Q: The target is regulatory protein GemA from Pseudomonadota: MPRAEPDSLRRACAPADVTQPMPIGDGGHARGHEEMTMDARRRRLIAQAHLAAKQAGCVDEEDRRAVQRIVTGKSSCLDMTVAELVRLIDHWGKLGAQVRASAPEAAQAPGMVTRWQLATIERLAWEMGWDDGLEDARLVAFLRRTARVDAARWLTREAASSVISGLSRWKRQRAKREVSA

The starting minibinder is: SPVEDILAPLRRALRRNDAEALKRLIFTVAEYFSARQIREIKREVAKFPTDNEELKQRVLRQLEELEEKKKREEA

Modelled complex:
């Protein structure tokens, strides 16, 4: 008769509860190519889920785990399926996180803006109060003025870095003036 | 159980006077809880001690608005 280990002991913060990144070396067992690809995607999504929670402002570990349990039924990302991780990342995205479960295809082209740069630009736009993110007319106007492109996906890697620096500086300067006034 | 899971974060956020955490938790309530569960959350939050009664009353008003919205959607 199969017996599962009691999950309640592990959810009660048992010493074996691990929330760290995936171990180096894939645990040492052989897998088919499709399984290794799915594991790599899952590991990437786990890292993205942790980043998304931080970007959304949920820094308290107990609060994060409670929200994860409400959204997916599982308190640890290590126990989640790909579908559950996608749902969790989408939840954080609705709260302001820039990371998405899938990256735009253009962000992977050589010499062009990266997925991380696009996520950073979107986060900065939201922090400026620009509710439409990467599509916001005010961001588009900034991109046309400073980089002569109509959308962030057309930025070169160098231009995207400059845009990020400029937006970060503008946000800090605006916040400083608002406090002084 | 989901009600129990949200109450501890709500209590912590109120104790810390953390309006941004409360905003995130209210969004989570809006997405994942029924009108009945929101009513139970509202009852429990009303019992939380706080040194910022204005913030607590704001949260209770938001929960009331969510409960009414959910009742309409469930009807």
């Amino acid at each position: 008769m199969p017996r599962a280990e009691p999950d309640s002991l592990r959810r009660a913060c048992a010493p074996a509860d691990v929330t760290q990144p995936m171990p180096i070396g894939d645990g040492g067992h052989a897998r088919g190519h499709e399984e290794m690809t799915m594991d790599a995607r899952r590991r990437r999504l786990i890292a993205q889920a942790h980043l998304a929670a931080k970007q959304a402002g949920c820094v308290d570990e107990e609060d994060r785990r409670a929200v994860q349990r409400i959204v997916t039924g599982k308190s640890s990302c290590l126990d989640m399926t790909v579908a559950e991780l996608v749902r969790l990342i989408d939840h954080w995205g609705k709260l302001g996180a820039q990371v998405r479960a899938s990256a735009p295809e253009a962000a992977q082209a050589p010499g062009m803006v990266t997925r991380w740069q696009l996520a950073t630009i979107e986060r900065l736009a939201w922090e400026m109060g620009w509710d439409d993110g990467l599509e916001d007319a005010r961001l588009v106007a900034f991109l046309r003025r400073t980089a002569r492109v109509d959308a962030a996906r057309w930025l070169t890697r160098e231009a995207a870095s400059s845009v990020i620096s400029g937006l970060s500086r503008w946000k800090r300067q605006r916040a400083k003036r608002e406090v002084s006034a | 159980s989901p009600v129990e899971d949200i109450l501890a974060p709500l209590r912590r956020a109120l104790r810390r006077n953390d309006a941004e955490a409360l905003k995130r938790l209210i969004f989570t309530v809006a997405e994942y809880f029924s009108a009945r569960q929101i009513r139970e959350i509202k009852r429990e939050v009303a019992k939380f001690p706080t040194d910022n009664e204005e913030l607590k009353q704001r949260v209770l008003r938001q929960l009331e608005e969510l409960e009414e919205k959910k009742k309409r959607e469930e009807a």

A: All structures and effects here come from prediction, and real binding may differ.

Q: What does the first step, Pro2Lys + Phe33Met in the binder, do?

A: Predicted binding is stronger, and this becomes the running best. In helix 1, Pro2 only grazes target Ile70, whereas Lys2 rests against it, probably through its long hydrocarbon stem. Met33, in a loop, touches Ile70 as Phe33 does. Either mutation could explain the gain.

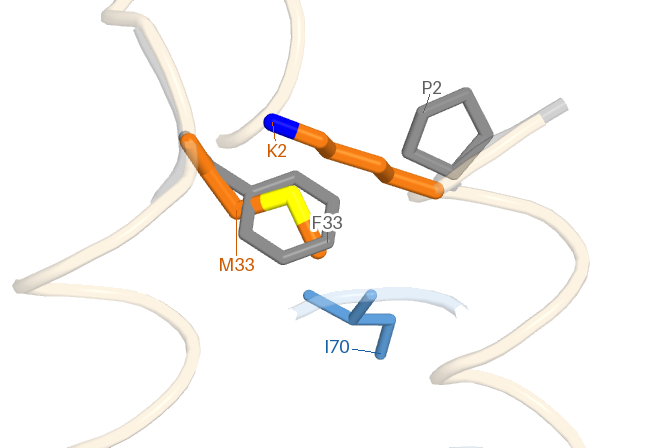
Pro2Lys + Phe33Met beside target Ile70, with old side chains gray, new ones orange and target residues blue. In every panel, a dashed line is a polar contact in that particular model; only those that persist from model to model count as bonds in the text.

Q: What about Thr28Pro + Glu31Tyr, in helix 2?

A: Predicted binding is much weaker, so both are dropped. Pro28 loses threonine's hydrogen bond to target His91 and may strain the helix. Tyr31 only brushes target Lys94, where glutamate forms a salt bridge. Their effects cannot be separated.

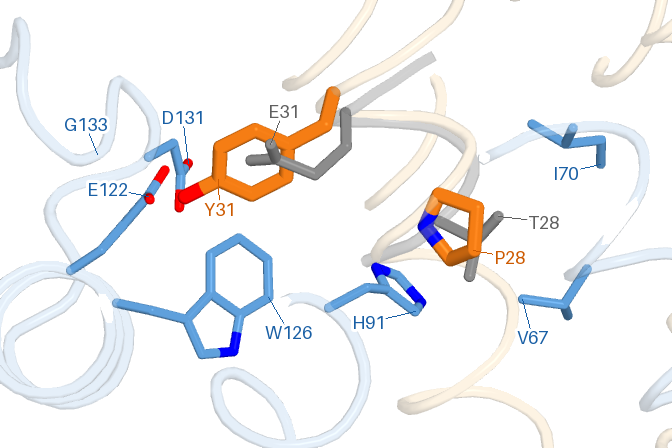
Thr28Pro + Glu31Tyr near target Val67, Ile70 and His91, with the old binder overlaid on the new pose.

Q: And Ile6Trp + Phe27Leu?

A: The pair is set aside, with far weaker predicted binding. Trp6, in helix 1, still meets target Ile70, but binder Asp5 no longer does. In helix 2, Phe27 spans target His91, Lys94 and Leu95, while leucine reaches only Leu95. Added bulk or lost coverage could be responsible.

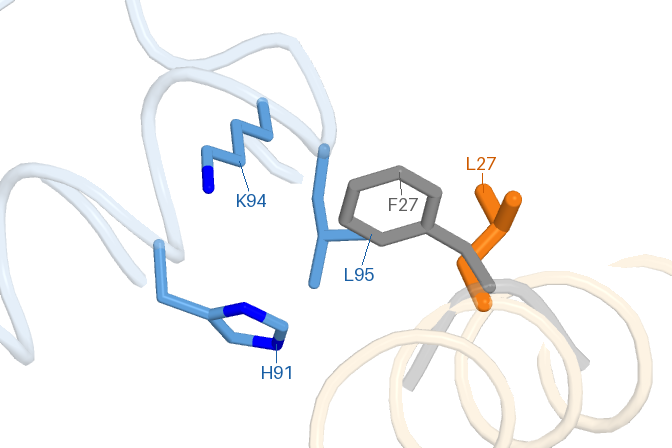
Phe27Leu with target His91, Lys94 and Leu95.

Q: How does Arg12Met + Arg16Met fare?

A: Predicted binding falls sharply, and the running best stands. These helix 1 arginines form salt bridges with an acidic patch on the target, Arg12 with Glu62 and Asp63, and Arg16 with Asp60 and Asp63. Neither uncharged methionine holds a steady contact, suggesting that charge pairing matters here.

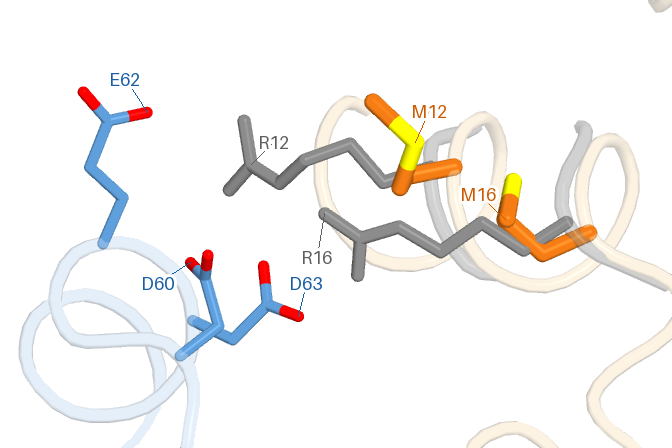
Arg12Met + Arg16Met opposite target Asp60, Glu62 and Asp63.

Q: What comes of Arg12Leu + Arg24Tyr?

A: Predicted binding is about the same, and neither is kept. Leu12 gives up the salt bridges. In helix 2, Arg24 touches target Gly57 and Leu95 and hydrogen-bonds to the Gly57 backbone. Tyrosine loses that bond but adds contact with target Cys58 and a hydrogen bond to Asp63. A gain there may offset a loss at position 12.

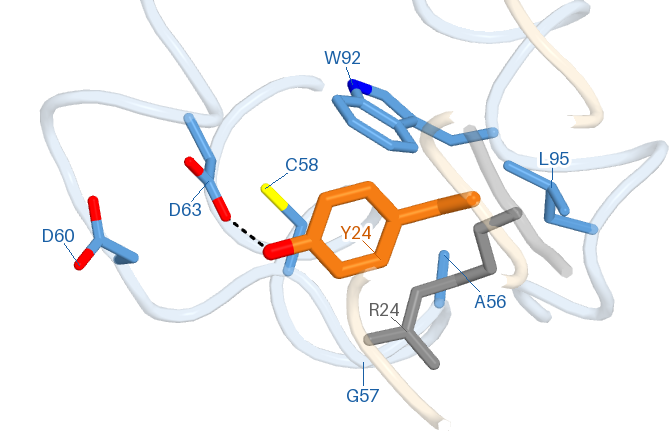
Arg24Tyr among target Gly57, Cys58, Asp63 and Leu95.

Q: And Pro9Asn + Tyr32Gly?

A: Predicted binding is much weaker, and the pair is discarded. No reliable bound arrangement emerges. In the running best, Pro9 in helix 1 sits against target Asp63 and Ala66, and Tyr32 in helix 2 covers target Ile70 and Val71. Glycine removes that cover and may loosen the helix, but either mutation could be at fault.

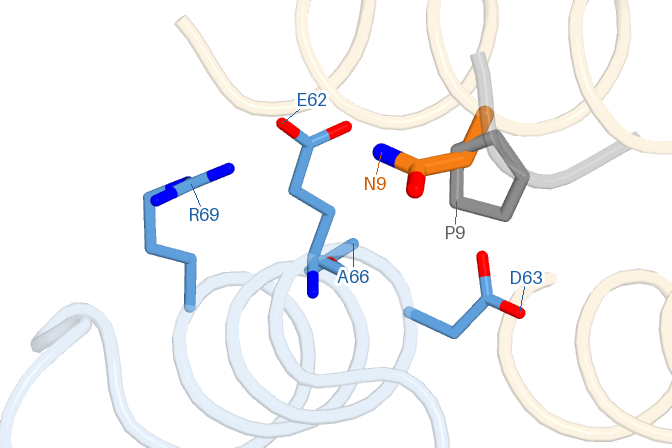
Pro9Asn near target Asp63 and Ala66.

Q: What does Thr28Glu do?

A: It weakens predicted binding greatly and is not kept. Glutamate still hydrogen-bonds to target His91, and trades contact with Ile70 for Val67. The contacts alone don't explain so large a loss, though a longer, charged side chain may be costly in these greasy surroundings.

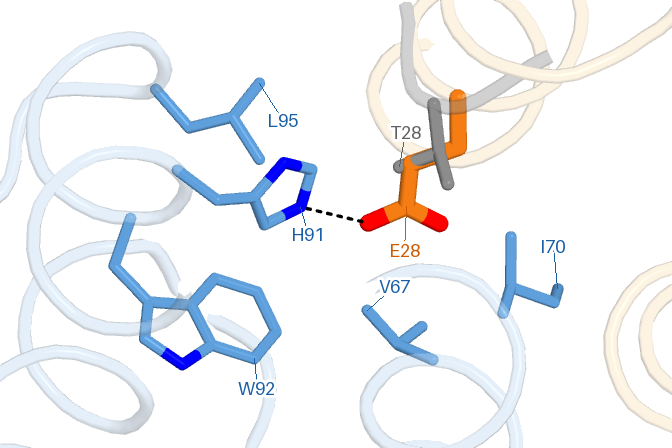
Thr28Glu beside target Val67, Ile70 and His91.

Q: How about Arg24Phe + Phe27Met?

A: Predicted binding is weaker, leaving the running best in place. Phe24 loses arginine's backbone hydrogen bond but adds target Cys58, Val67 and Trp92 to its contacts. Met27 keeps target Leu95 and loses His91 and Lys94. That lost coverage is a plausible cause, though this step cannot isolate it.

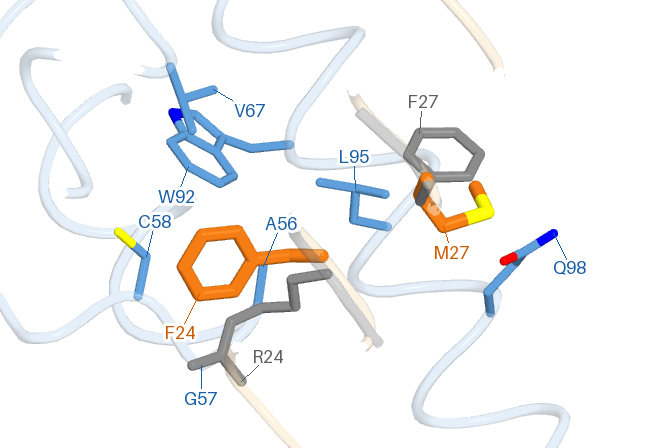
Arg24Phe + Phe27Met near target Gly57, Val67, Trp92 and Leu95, with the old binder overlaid on the new pose.

Q: And Thr28Trp?

A: Much weaker binding is predicted, so threonine stays. The variant cannot be placed on the target with confidence. Tryptophan is probably too large for the spot threonine occupies against target Ile70 and His91.

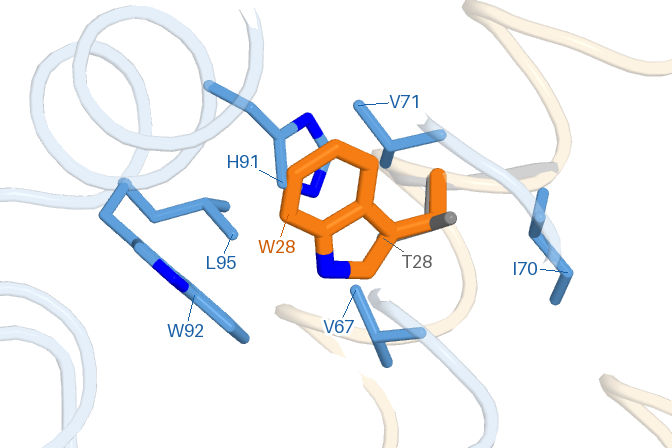
Thr28Trp near target Val67, Ile70 and His91, with the variant overlaid on the earlier pose.

Q: What happens with Arg12Ile?

A: Predicted binding drops steeply, and arginine is retained. Isoleucine loses the salt bridges to target Glu62 and Asp63 and finds nothing lasting in their place. This supports the idea that Tyr24 was compensating for Leu12 earlier.

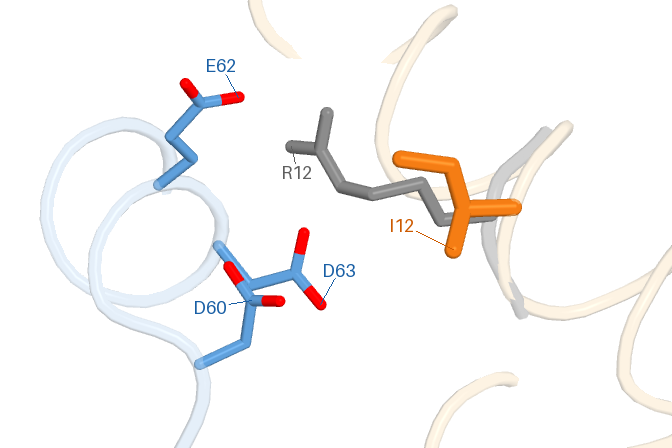
Arg12Ile facing target Asp60, Glu62 and Asp63.

Q: And Arg12Gln + Arg24Phe?

A: Predicted binding is essentially unchanged, and so is the running best. Gln12 makes no lasting contact, and binder Arg16 loses its bridge to target Asp60. Phe24 again spreads across target Cys58, Val67 and Trp92, which may balance the lost charge pairs.

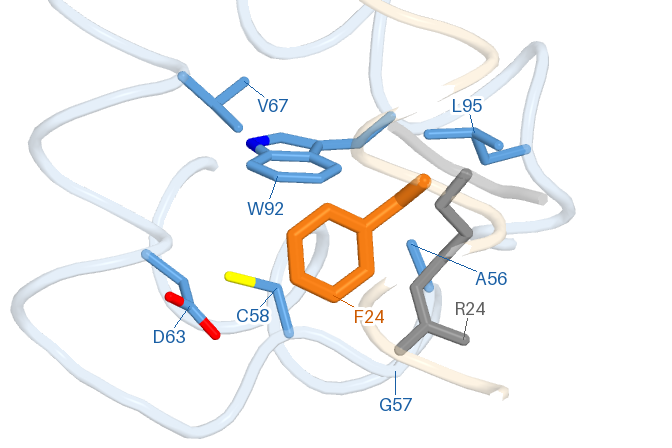
Arg24Phe among target Gly57, Cys58, Asp63, Val67, Trp92 and Leu95.

Q: What is the effect of Asp5Asn, in helix 1?

A: Predicted binding weakens, so it is dropped. Asparagine still touches target Arg69 and Ile70, but the salt bridge to Arg69 becomes a hydrogen bond. Since the two side chains are so similar in shape, the negative charge is probably what counts.

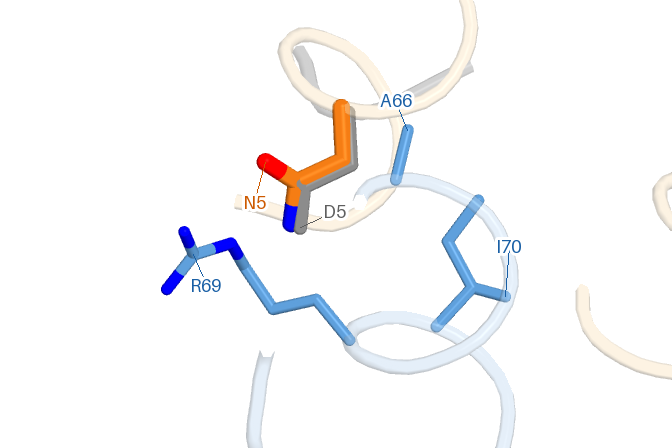
Asp5Asn beside target Arg69 and Ile70.

Q: What about Pro9Asn alone?

A: It gives far weaker predicted binding and is not kept. Asn9 touches target Ala66 but loses Asp63. Other contacts rearrange too, with binder Asp5 leaving target Ile70 and binder Arg12 gaining a bridge to target Asp60. Compact, rigid proline may help seat helix 1.

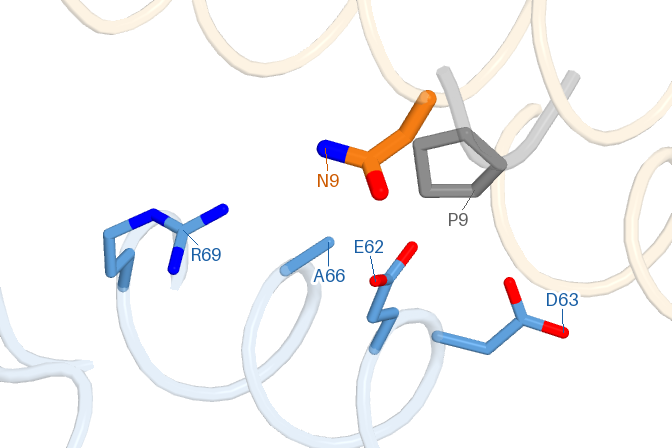
Pro9Asn with target Glu62, Asp63, Ala66 and Arg69.

Q: And Arg24Phe alone?

A: Predicted binding is stronger, making this the new running best. The ring keeps contact with target Gly57 and Leu95 and adds Cys58, Val67 and Trp92, while binder Glu20 now meets Gly57. Filling this largely hydrophobic site seems worth more than arginine's hydrogen bond. Phe27Met and Arg12Gln evidently masked the gain before.

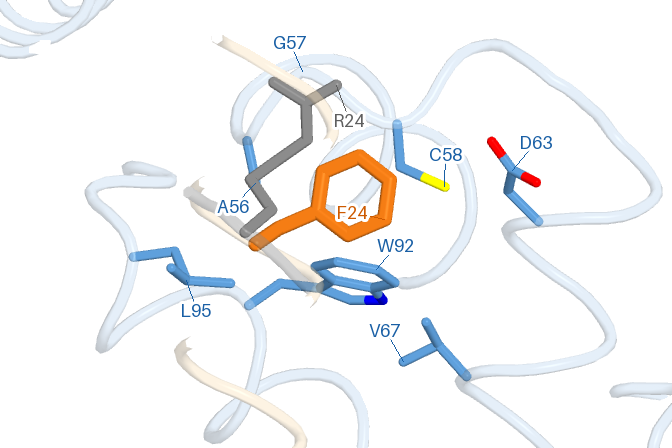
Arg24Phe among target Gly57, Cys58, Val67, Trp92 and Leu95, with the old binder overlaid on the new pose.

Q: How does Pro9Leu do?

A: Predicted binding is much weaker, and proline stays. With leucine replacing the ring that lies against target Asp63 and Ala66, no dependable bound structure emerges. Both polar and greasy replacements lose here, which points to proline's shape.

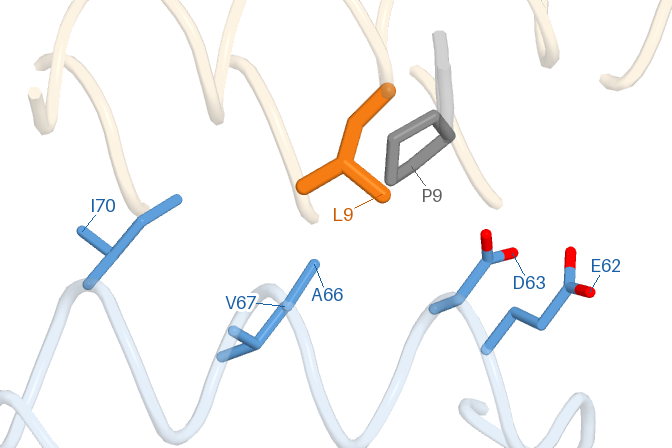
Pro9Leu near target Asp63, Ala66 and Ile70.

Q: What follows from Leu25Asn + Met33Phe?

A: The result is weaker predicted binding, so neither is carried forward. Position 25, in helix 2, only skims target Val67 either way, and Phe33 still touches target Ile70. However, the binder shifts, so its Lys2 loses Ile70 and its Pro9 loses target Asp63. Replacing leucine might disturb the binder's own packing, but the cause is unresolved.

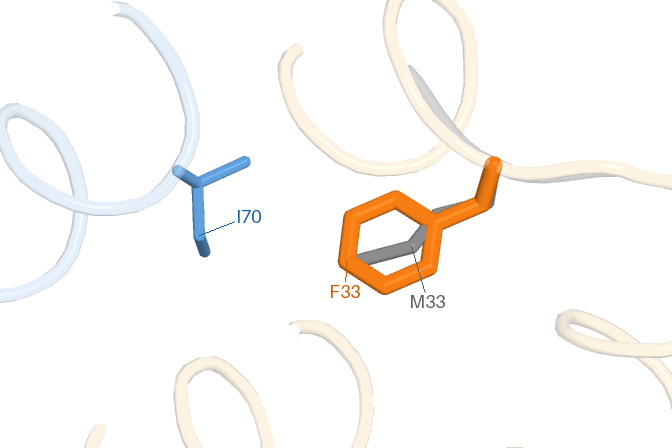
Met33Phe beside target Ile70, with the old binder overlaid on the new pose.

Q: And Ile6Tyr + Arg16Gln?

A: Predicted binding falls a long way, and the pair is dropped. Tyr6 meets target Ile70 as isoleucine does, but Gln16 loses the salt bridge to target Asp60, and binder Glu20 leaves target Gly57. The missing charge is a likely contributor, though the bulkier ring may matter too.

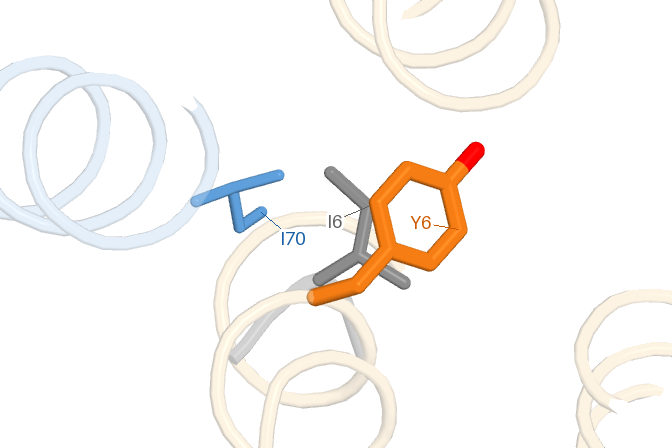
Ile6Tyr against target Ile70.

Q: What does Lys23Met + Phe27Leu do?

A: It makes predicted binding much weaker and is not kept. In helix 2, Lys23 hardly reaches target Leu95, whereas Met23 lies against target Glu122, Arg123 and Trp126. Leu27 this time retains target His91, Lys94 and Leu95. The contacts don't explain the loss, although every variant lacking Phe27 ranks lower.

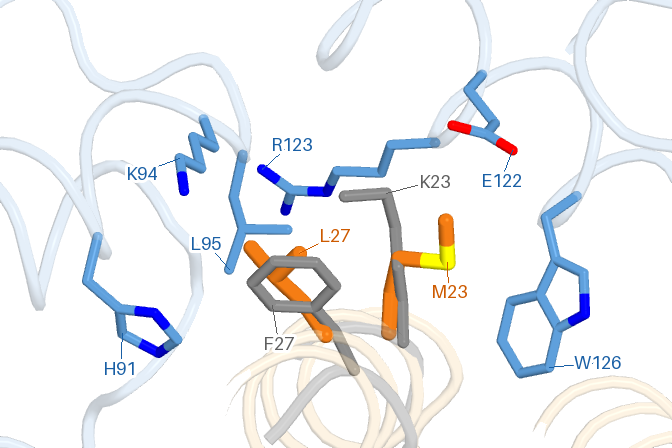
Lys23Met + Phe27Leu with target His91, Lys94, Leu95, Glu122, Arg123 and Trp126.

Q: Which design is best overall?

A: The one carrying Pro2Lys + Arg24Phe + Phe33Met. Its predicted binding is far stronger than the starting design's, and its interface is modelled with confidence.

Its sequence is: SKVEDILAPLRRALRRNDAEALKFLIFTVAEYMSARQIREIKREVAKFPTDNEELKQRVLRQLEELEEKKKREEA

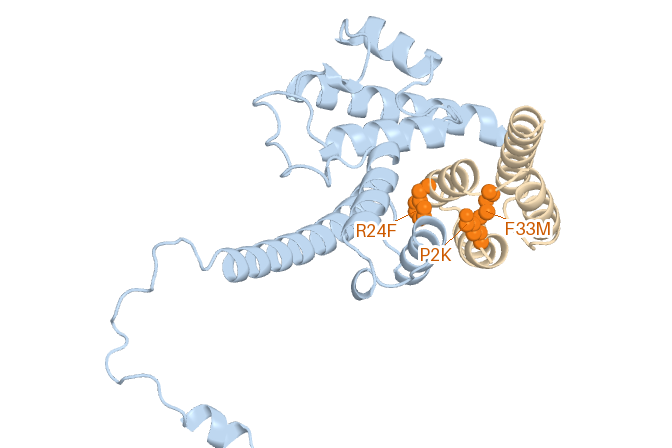
The final complex, with the target pale blue, the binder pale orange and the changed side chains as orange spheres.

Q: What does this target want from a binder?

A: The predictions favor a hydrophobic center flanked by charge pairs. Binder position 24 suits phenylalanine, reaching target Val67, Trp92 and Leu95. Binder Lys2, Ile6, Tyr32 and Met33 gather around target Ile70, and binder Phe27 covers target His91, Lys94 and Leu95, although none of these five is changed alone.

Among the charges, the predictions favor binder Asp5 opposite target Arg69 and binder Arg12 at the acidic patch around target Asp63. Binder Arg16 with target Asp60, and binder Glu31 with target Lys94, also look useful, on less direct evidence.

Two binder positions appear to need compact side chains: proline at 9, against target Ala66, and threonine at 28, hydrogen-bonded to target His91. The predictions argue against enlarging either, neutralizing the paired charges, or giving up the aromatic ring at 27.